Editing a nanobody against a Latilactobacillus sakei helix-turn-helix regulator

The target is a helix-turn-helix transcriptional regulator from Latilactobacillus sakei, possibly just one domain of it.

Target sequence: MAQEFLVGSANLKKIFKQETGTSIMTYFKTIKMDTAKEWLAGHQKSITEVANQLGFSSSHHFSTAFKKSTGLSPTDYYKQLITIK

Starting nanobody, numbered sequentially along the chain: QVQLVESGGGLVQAGGSLRLSCAASGSISSILAMGWYRQAPGKQRELVAVIGRLGSTTYADSVEGRSTISSDNAKNTVYLQLSSLKPEDTAVYYCNAFRLPRGSLSRGDFYWGQGTQVTVSS

Modelled complex:
């Protein structure tokens, strides 16, 4: 699912710009954060691995964006998931 | 195909609030995100807010702190709460959805509602 945004979005960017007059990058950012939630819930990737695979320059930049988008840091989001089980 | 129906627009005084609704129907299972855009007379359409299927949100700088986007997945409806409204917020507000069917191998479709007018008087 998330890999489809990483590989083949050039045509989608063009179509979206043609239809809206605006960039699709906000949609991609929002969907990247949803993807981060899925990967953290899967317990298969560290926070650093998630940041790298979503194309962030650092875990810090990822954590800032994730908190802004979700209301929780990646660490707190992960803790919430393991507490509920 | 996806159909989007906006509601909740109207006339409101500056400083007031409105809640916009967008109900989605049709082939909605592959919707990854829904958003709100607006277009004021003589201006380009601009983003207001986006919410993802799993609840991640992003807001435009112009409305940050004055808007909240939320969803009710049971009703397939997305809401935009606008507060502290200013005359500059006067625009037609459009609901938008992005759908990416899993079998489409990176093909996505964008859908738009008809728009709902928000008018903020001073």
């Amino acid at each position: 699912m998330a890999q489809e945004f990483l590989v083949g979005s050039a045509n989608l960017k063009k179509i979206f710009k043609q239809e809206t007059g605006t960039s699709i990058m906000t949609y991609f950012k929002t969907i990247k954060m949803d993807t981060a939630k899925e990967w953290l819930a899967g317990h298969q990737k560290s926070i650093t691995e998630v940041a790298n695979q979503l194309g962030f320059s650092s875990s810090h930049h990822f954590s800032t964006a994730f908190k802004k988008s979700t209301g929780l840091s990646p660490t707190d989001y992960y803790k919430q998931l393991i507490t509920i089980k | 195909q996806v159909q989007l129906v906006e509601s909740g627009g109207g006339l409101v005084q500056a400083g007031g609030s409105l809640r916009l609704s967008c109900a989605a129907s049709g082939s909605i299972s592959s919707i990854l995100a829904m958003g709100w855009y607006r277009q004021a007379p003589g201006k380009q359409r601009e983003l207001v807010a986006v919410i993802g299927r799993l609840g991640s949100t992003t807001y435009a700088d112009s409305v940050e702190g004055r808007s909240t986007i939320s969803s009710d997945n049971a009703k397939n409806t997305v809401y935009l709460q606008l507060s502290s409204l200013k005359p500059e917020d006067t625009a037609v507000y459009y609901c938008n959805a992005f759908r990416l069917p899993r079998g489409s191998l990176s093909r996505g479709d964008f859908y738009w509602g008809q728009g709902t007018q928000v008018t903020v008087s001073s």

All structures and outcomes here are computed rather than measured, with each effect coming from a comparison of predicted interfaces.

Round 1 pairs G35L in CDR1 with G52V in CDR2. Engineered into the starting design, they are predicted to loosen binding sharply. Binder G35 only grazes target Y27, as G52 does target T30 and D34, and the variant has no reliable pose. One or both glycines may sit where a side chain has little room.

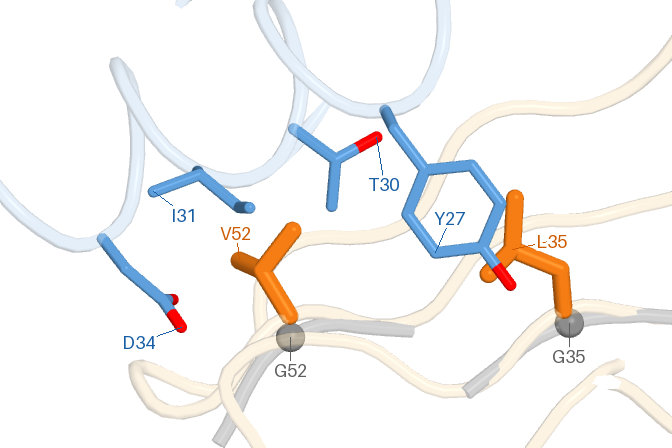
Binder edits G52V and G35L near target Y27, T30, I31 and D34, with old side chains gray, new ones orange and target residues blue. The close-ups each come from a single predicted structure, whose polar contacts are dashed; only those that persist from model to model count as bonds in the text.

Round 2 tries L54K in CDR2, and the predicted verdict is greatly reduced binding. The leucine lies against target D34, K37 and E38 while its backbone hydrogen-bonds to D34 and K37. Lysine might seem a good partner for those acids, but the model cannot place this variant with confidence. The leucine's nonpolar packing may be worth more than a charge.

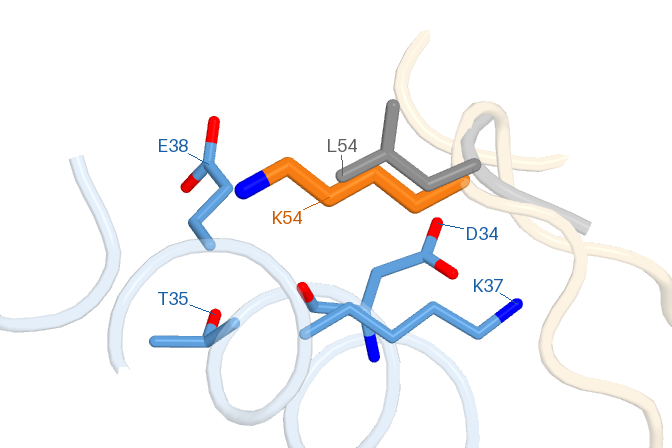
Binder edit L54K with target D34, K37 and E38.

Round 3 combines L54Y and T58L, both in CDR2. What they do to predicted binding is weaken it severely, leaving no dependable pose. Tyrosine is bulkier than the leucine it replaces, and leucine at 58 lacks the hydroxyl of T58, which hydrogen-bonds to target T30 and rests on T26. Either edit could be responsible.

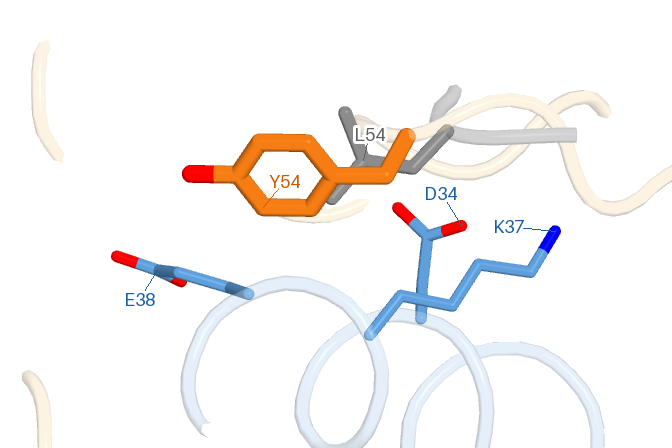
Binder edit L54Y with target D34, K37 and E38.

Round 4 puts G35K and the CDR2 edit S56Q into the starting design, and modelled binding becomes far looser. Binder S56 sits against target M33 and hydrogen-bonds with both the side chain and backbone of D34. No convincing complex emerges. Glutamine may be too long for that close arrangement, though lysine in place of G35 is also suspect.

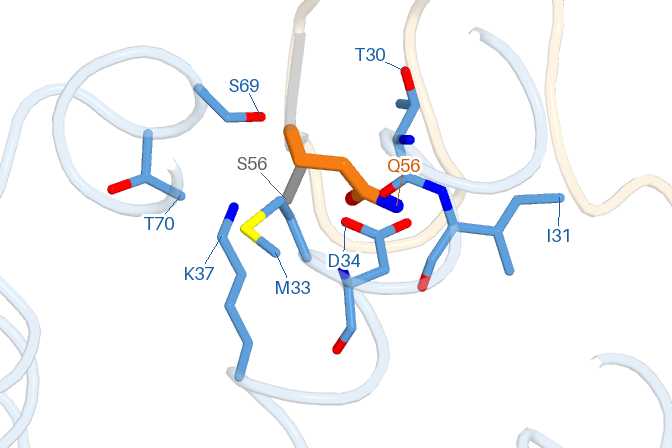
Binder edit S56Q with target T30, M33, D34 and K37.

Round 5 tries S56R with T57L, and the computed verdict is much poorer binding, with the pose unresolved. Binder T57 bonds to target S69 through its backbone, which leucine could in principle still do. That makes the large arginine in the serine's place the likelier cause, but the edits are not separated.

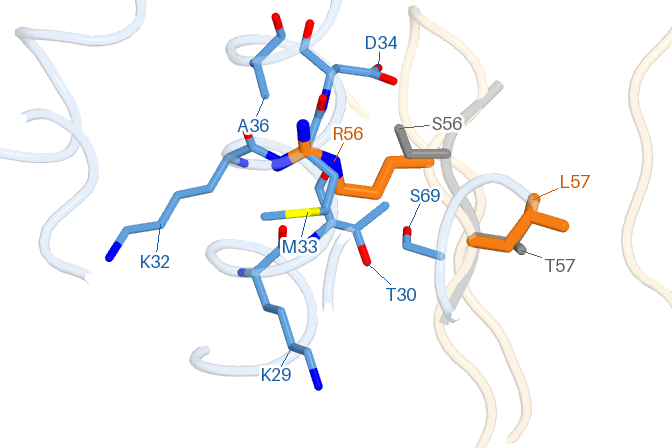
Binder edits S56R and T57L with target T30, M33, D34 and S69.

Round 6 brings T57W and the CDR3 edit F98V, and their predicted effect is to strengthen binding. W57 keeps the backbone bond to target S69, adds hydrogen bonds to the backbones of K68 and S69, and spreads over S69, T70 and G71. Meanwhile, binder position 98 goes from touching target F5, L12, Y27 and I31 to touching just Y27. The indole's broad surface plausibly outweighs that loss, although neither edit is tested alone. Both carry forward into the current lead.

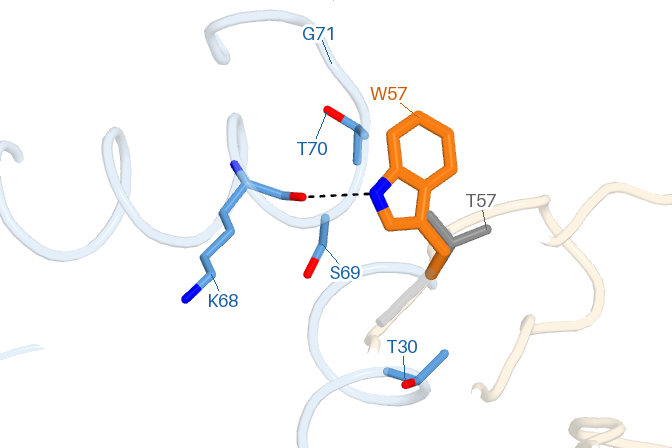
Binder edit T57W with target K68, S69, T70 and G71.

Round 7 makes the CDR3 edits V98F, S106N and G108Y. Engineered into the current lead, they tighten modelled binding. The restored F98 settles among target F16, I24, Y27, F28 and I31, a hydrophobic patch well suited to an aromatic ring. Binder G108 has no steady contact, whereas Y108 lies on target L12 and F16 and hydrogen-bonds to E19. Position 106 hardly reaches the target as either residue. The aromatics look like the main contributors, but the credit cannot be divided, and all three edits stay.

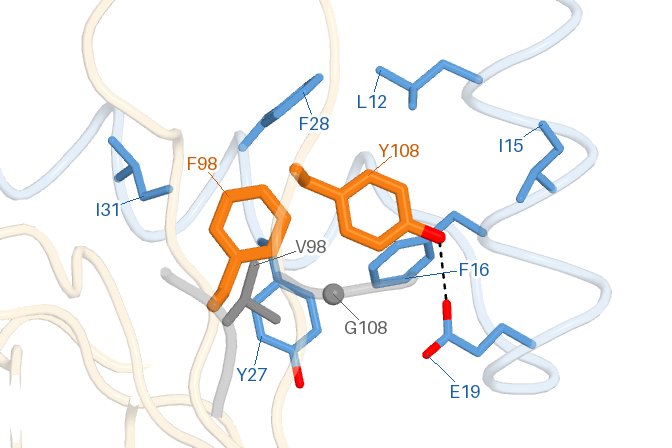
Binder edits V98F and G108Y with target L12, F16, E19, Y27, F28 and I31.

Round 8 tests L54Q, and the predicted verdict is drastically reduced binding with no trustworthy pose. Glutamine is uncharged, so lysine's charge is probably not the whole story at this position. Both are polar and flexible, and may be poor substitutes for leucine against the carbon stems of target D34, K37 and E38.

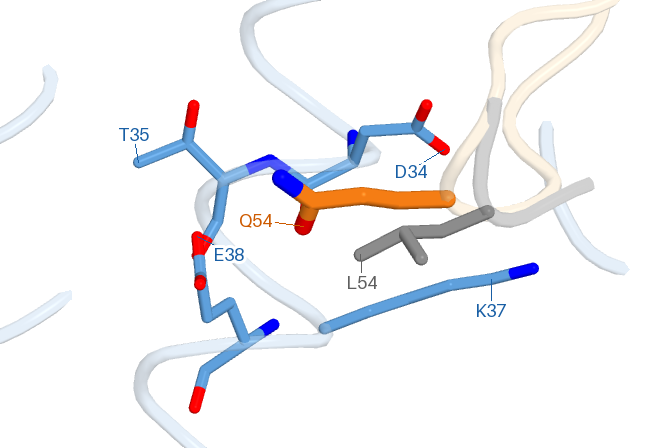
Binder edit L54Q with target D34, K37 and E38.

Round 9 tries F110L in CDR3. What it does to computed binding is strengthen it. The phenylalanine touches target F16, T20 and Y27, while the leucine rests only on E19, and binder framework residue W112 gains a hydrogen bond to E19. A smaller side chain may help its aromatic neighbors settle, though the contacts do not fully explain the gain. L110 joins the current lead.

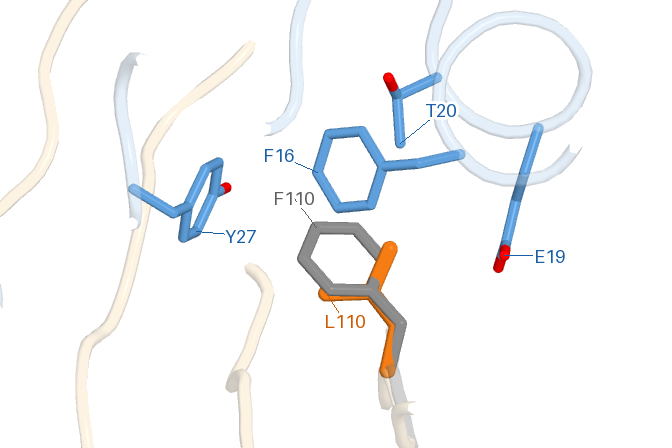
Binder edit F110L with target F16, E19, T20 and Y27.

Round 10 introduces L54V, F98Y and the CDR3 edit L105Y, which are predicted to loosen binding greatly. The pose shifts. V54 loses the leucine's backbone bonds and its contact with target K37, and Y98 keeps only I24 and F28 of the hydrophobic patch. Binder L105 only skims target L6 through S9 and L12, but Y105 lands on G55, F56 and S57 and hydrogen-bonds to K32 and G55. Those new contacts apparently cannot repay the losses, which extend to the hydrogen bond from binder Y37 to target T22.

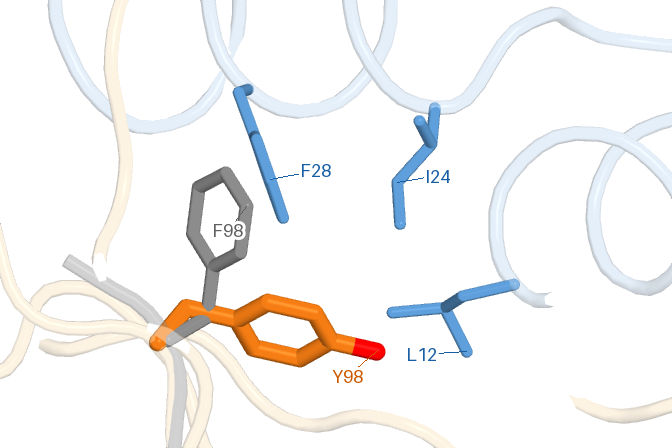
Binder edit F98Y with target L12, I24 and F28.

Round 11 tests A33R in CDR1, and the modelled verdict is much weaker binding. The alanine simply touches target I31. Arginine lies along Y27, T30 and I31 and hydrogen-bonds to T30 and the Y27 backbone. However, binder T58 loses its own bond to T30, binder L32 leaves target I31, and binder L54 stops packing against target K37. The long side chain seems to make its contacts at its neighbors' expense.

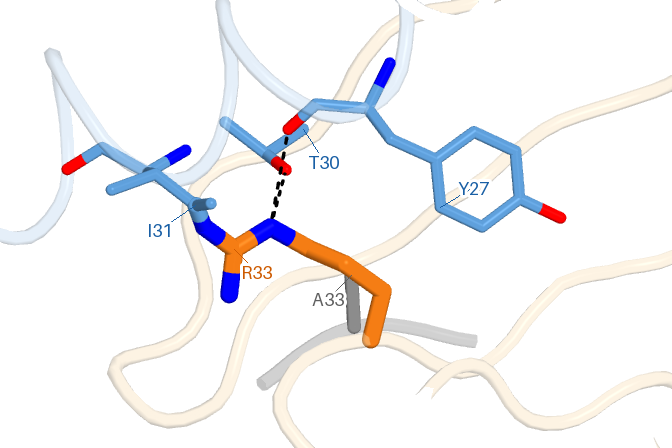
Binder edit A33R with target Y27, T30 and I31.

Round 12 combines S56D and N106S. Their expected effect is to weaken binding severely, and no clear pose remains. Binder N106 merely brushes target L12, so suspicion falls on position 56. Aspartate is larger than serine and would also put a negative charge beside target D34.

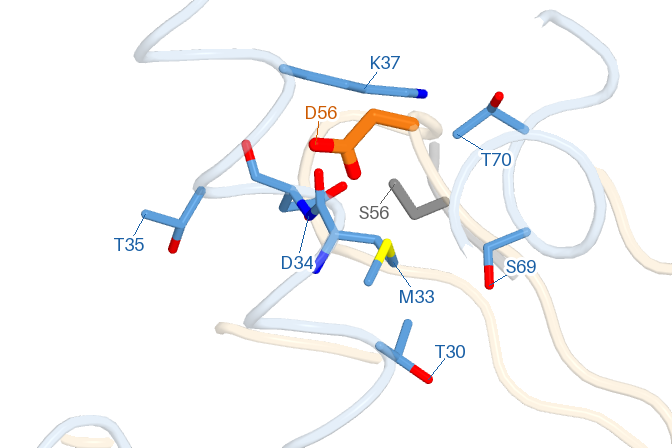
Binder edit S56D with target T30, M33, D34 and K37.

Round 13 puts S56H alone into the current lead, and predicted binding loosens dramatically. The model again finds no reliable placement, and this time the serine's replacement is the only possible cause. Histidine can hydrogen-bond too, so the site against target M33 and D34 probably demands serine's small size and geometry.

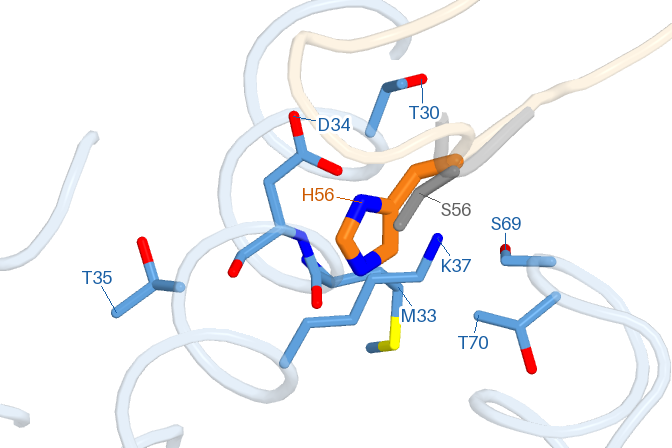
Binder edit S56H with target T30, M33, D34 and K37.

Round 14 tries F98M, and the computed verdict is reduced binding. Methionine still reaches target F16, I24 and Y27 but lets go of F28 and I31. Binder Y108 picks up a hydrogen bond to the target F16 backbone without making up the difference. A flexible hydrophobic chain seems to cover this patch less well than a flat ring.

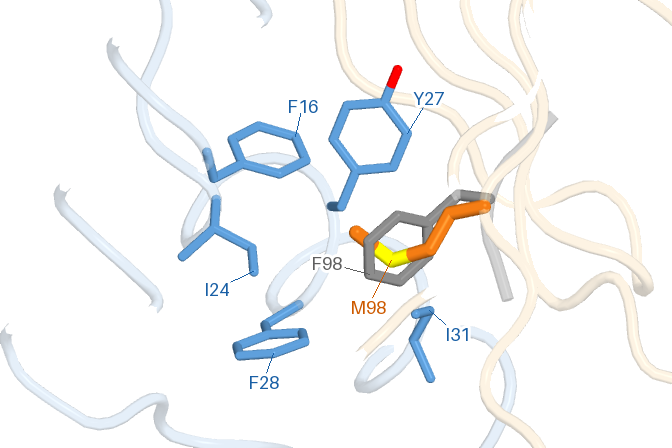
Binder edit F98M with target F16, I24, Y27, F28 and I31.

Round 15 groups I51V and G52A in CDR2 with F98Y. What they do to modelled binding is weaken it greatly, with no credible pose. Binder I51 has only marginal contact with target T30. Even a methyl at 52 might crowd the target, or the hydroxyl of Y98 might suit the hydrophobic patch poorly. Both positions also change in earlier rounds that fare badly, but always alongside other edits.

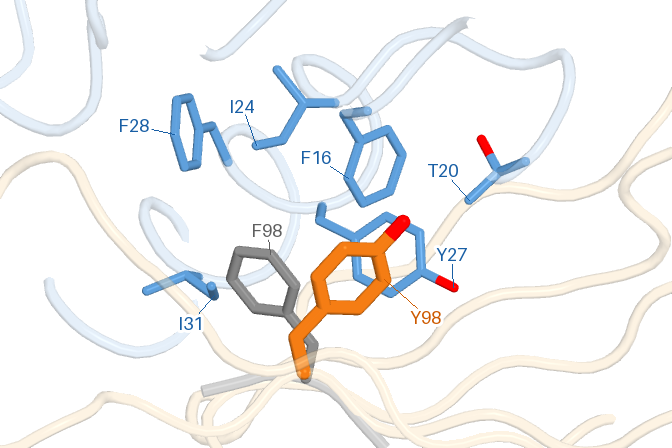
Binder edit F98Y with target F16, I24, Y27, F28 and I31.

Round 16 engineers I51F, S56E and L105I into the current lead, and binding is expected to be far looser. The complex cannot be modelled with confidence. Binder I51 and L105 sit at the fringe of the interface, while glutamate at 56 would bring both length and like charge to target D34. That fits the other replacements of S56, although a bulky F51 could also disturb CDR2.

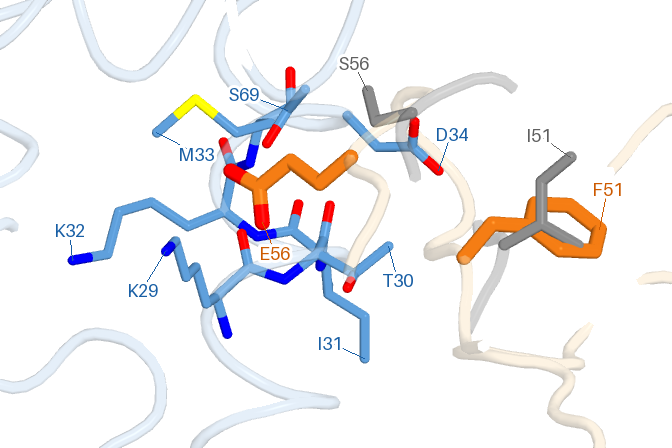
Binder edits S56E and I51F with target T30, M33, D34 and S69.

Round 17 tries L54G, W57T and L105P, and the predicted verdict is reduced binding. G54 keeps the backbone bonds to target D34 and K37 but loses the leucine's packing, and binder G55 adds a backbone bond to D34. T57 retains just its backbone bond to target S69, giving up the tryptophan's wider hold. P105 stays peripheral. Lost packing plausibly explains the decline, and the surviving pose suggests that an absent side chain at 54 is less disruptive than a mismatched one.

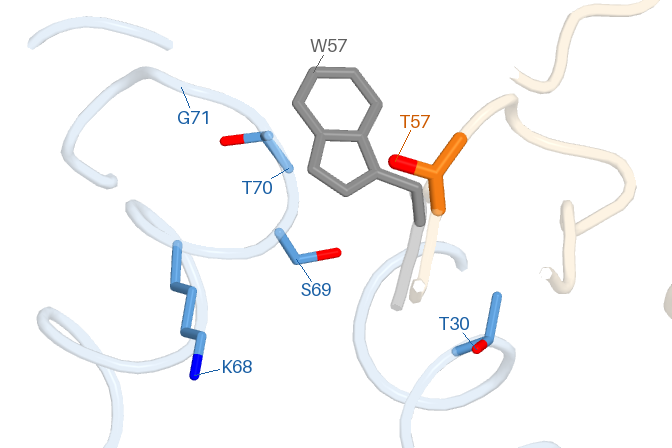
Binder edit W57T with target K68, S69, T70 and G71.

Round 18 pairs I51V with Y108L, and their computed effect is to weaken binding. V51 grazes target T30 much as isoleucine does. L108 covers the same target residues as tyrosine, L12, I15, F16 and E19, but cannot hydrogen-bond to E19, and binder L100 loses contact with target F28. The missing hydroxyl is a reasonable explanation, though I51V may contribute.

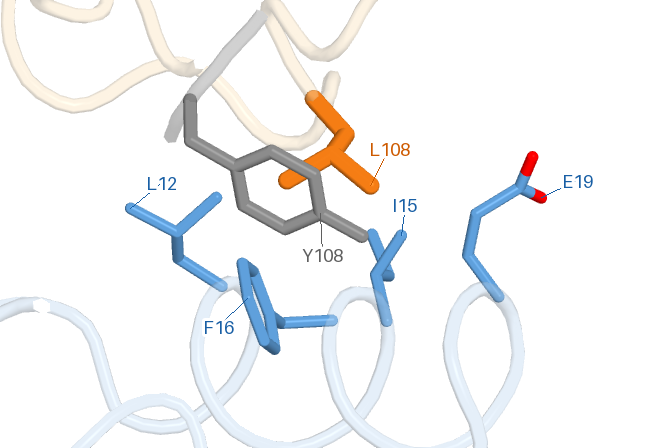
Binder edit Y108L with target L12, I15, F16 and E19.

The best design overall is the one from round 9, carrying T57W, S106N, G108Y and F110L, with F98 restored. It is predicted to bind far better than the start, and its interface is modelled with confidence.

Final sequence: QVQLVESGGGLVQAGGSLRLSCAASGSISSILAMGWYRQAPGKQRELVAVIGRLGSWTYADSVEGRSTISSDNAKNTVYLQLSSLKPEDTAVYYCNAFRLPRGSLNRYDLYWGQGTQVTVSS

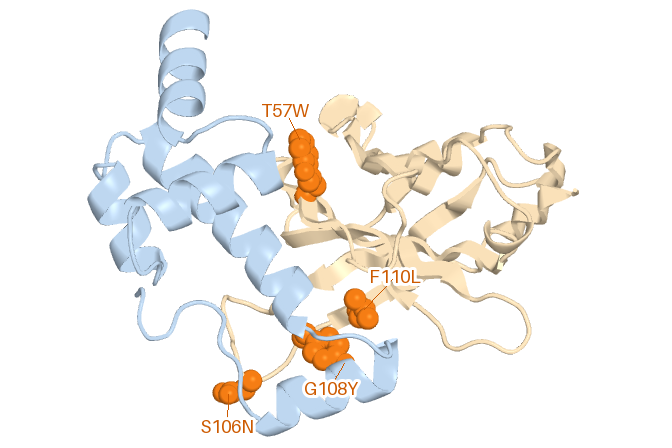
The whole final complex, with the target pale blue, the binder pale orange and the side chains that differ from the start as orange spheres.

For this target, the predictions favor a binder that holds the helix around D34 with a closely fitting CDR2. That means a small serine at 56, leucine at 54 against target D34, K37 and E38, and threonine at 58 bonded to target T30. A broad tryptophan at 57 extends the hold to target K68 through G71.

In CDR3 they favor phenylalanine at 98 for the hydrophobic patch around target Y27, tyrosine at 108 to combine packing with a hydrogen bond to target E19, and leucine over phenylalanine at 110. Binder framework residues Y37, L47 and W112 complete the interface along target E19 to Y27.

The predictions argue against larger or charged residues at binder position 56, long polar ones at 54, and arginine at 33. Keeping the glycines at 35 and 52 and avoiding tyrosine at 98 also looks prudent, though that evidence comes only from combined edits.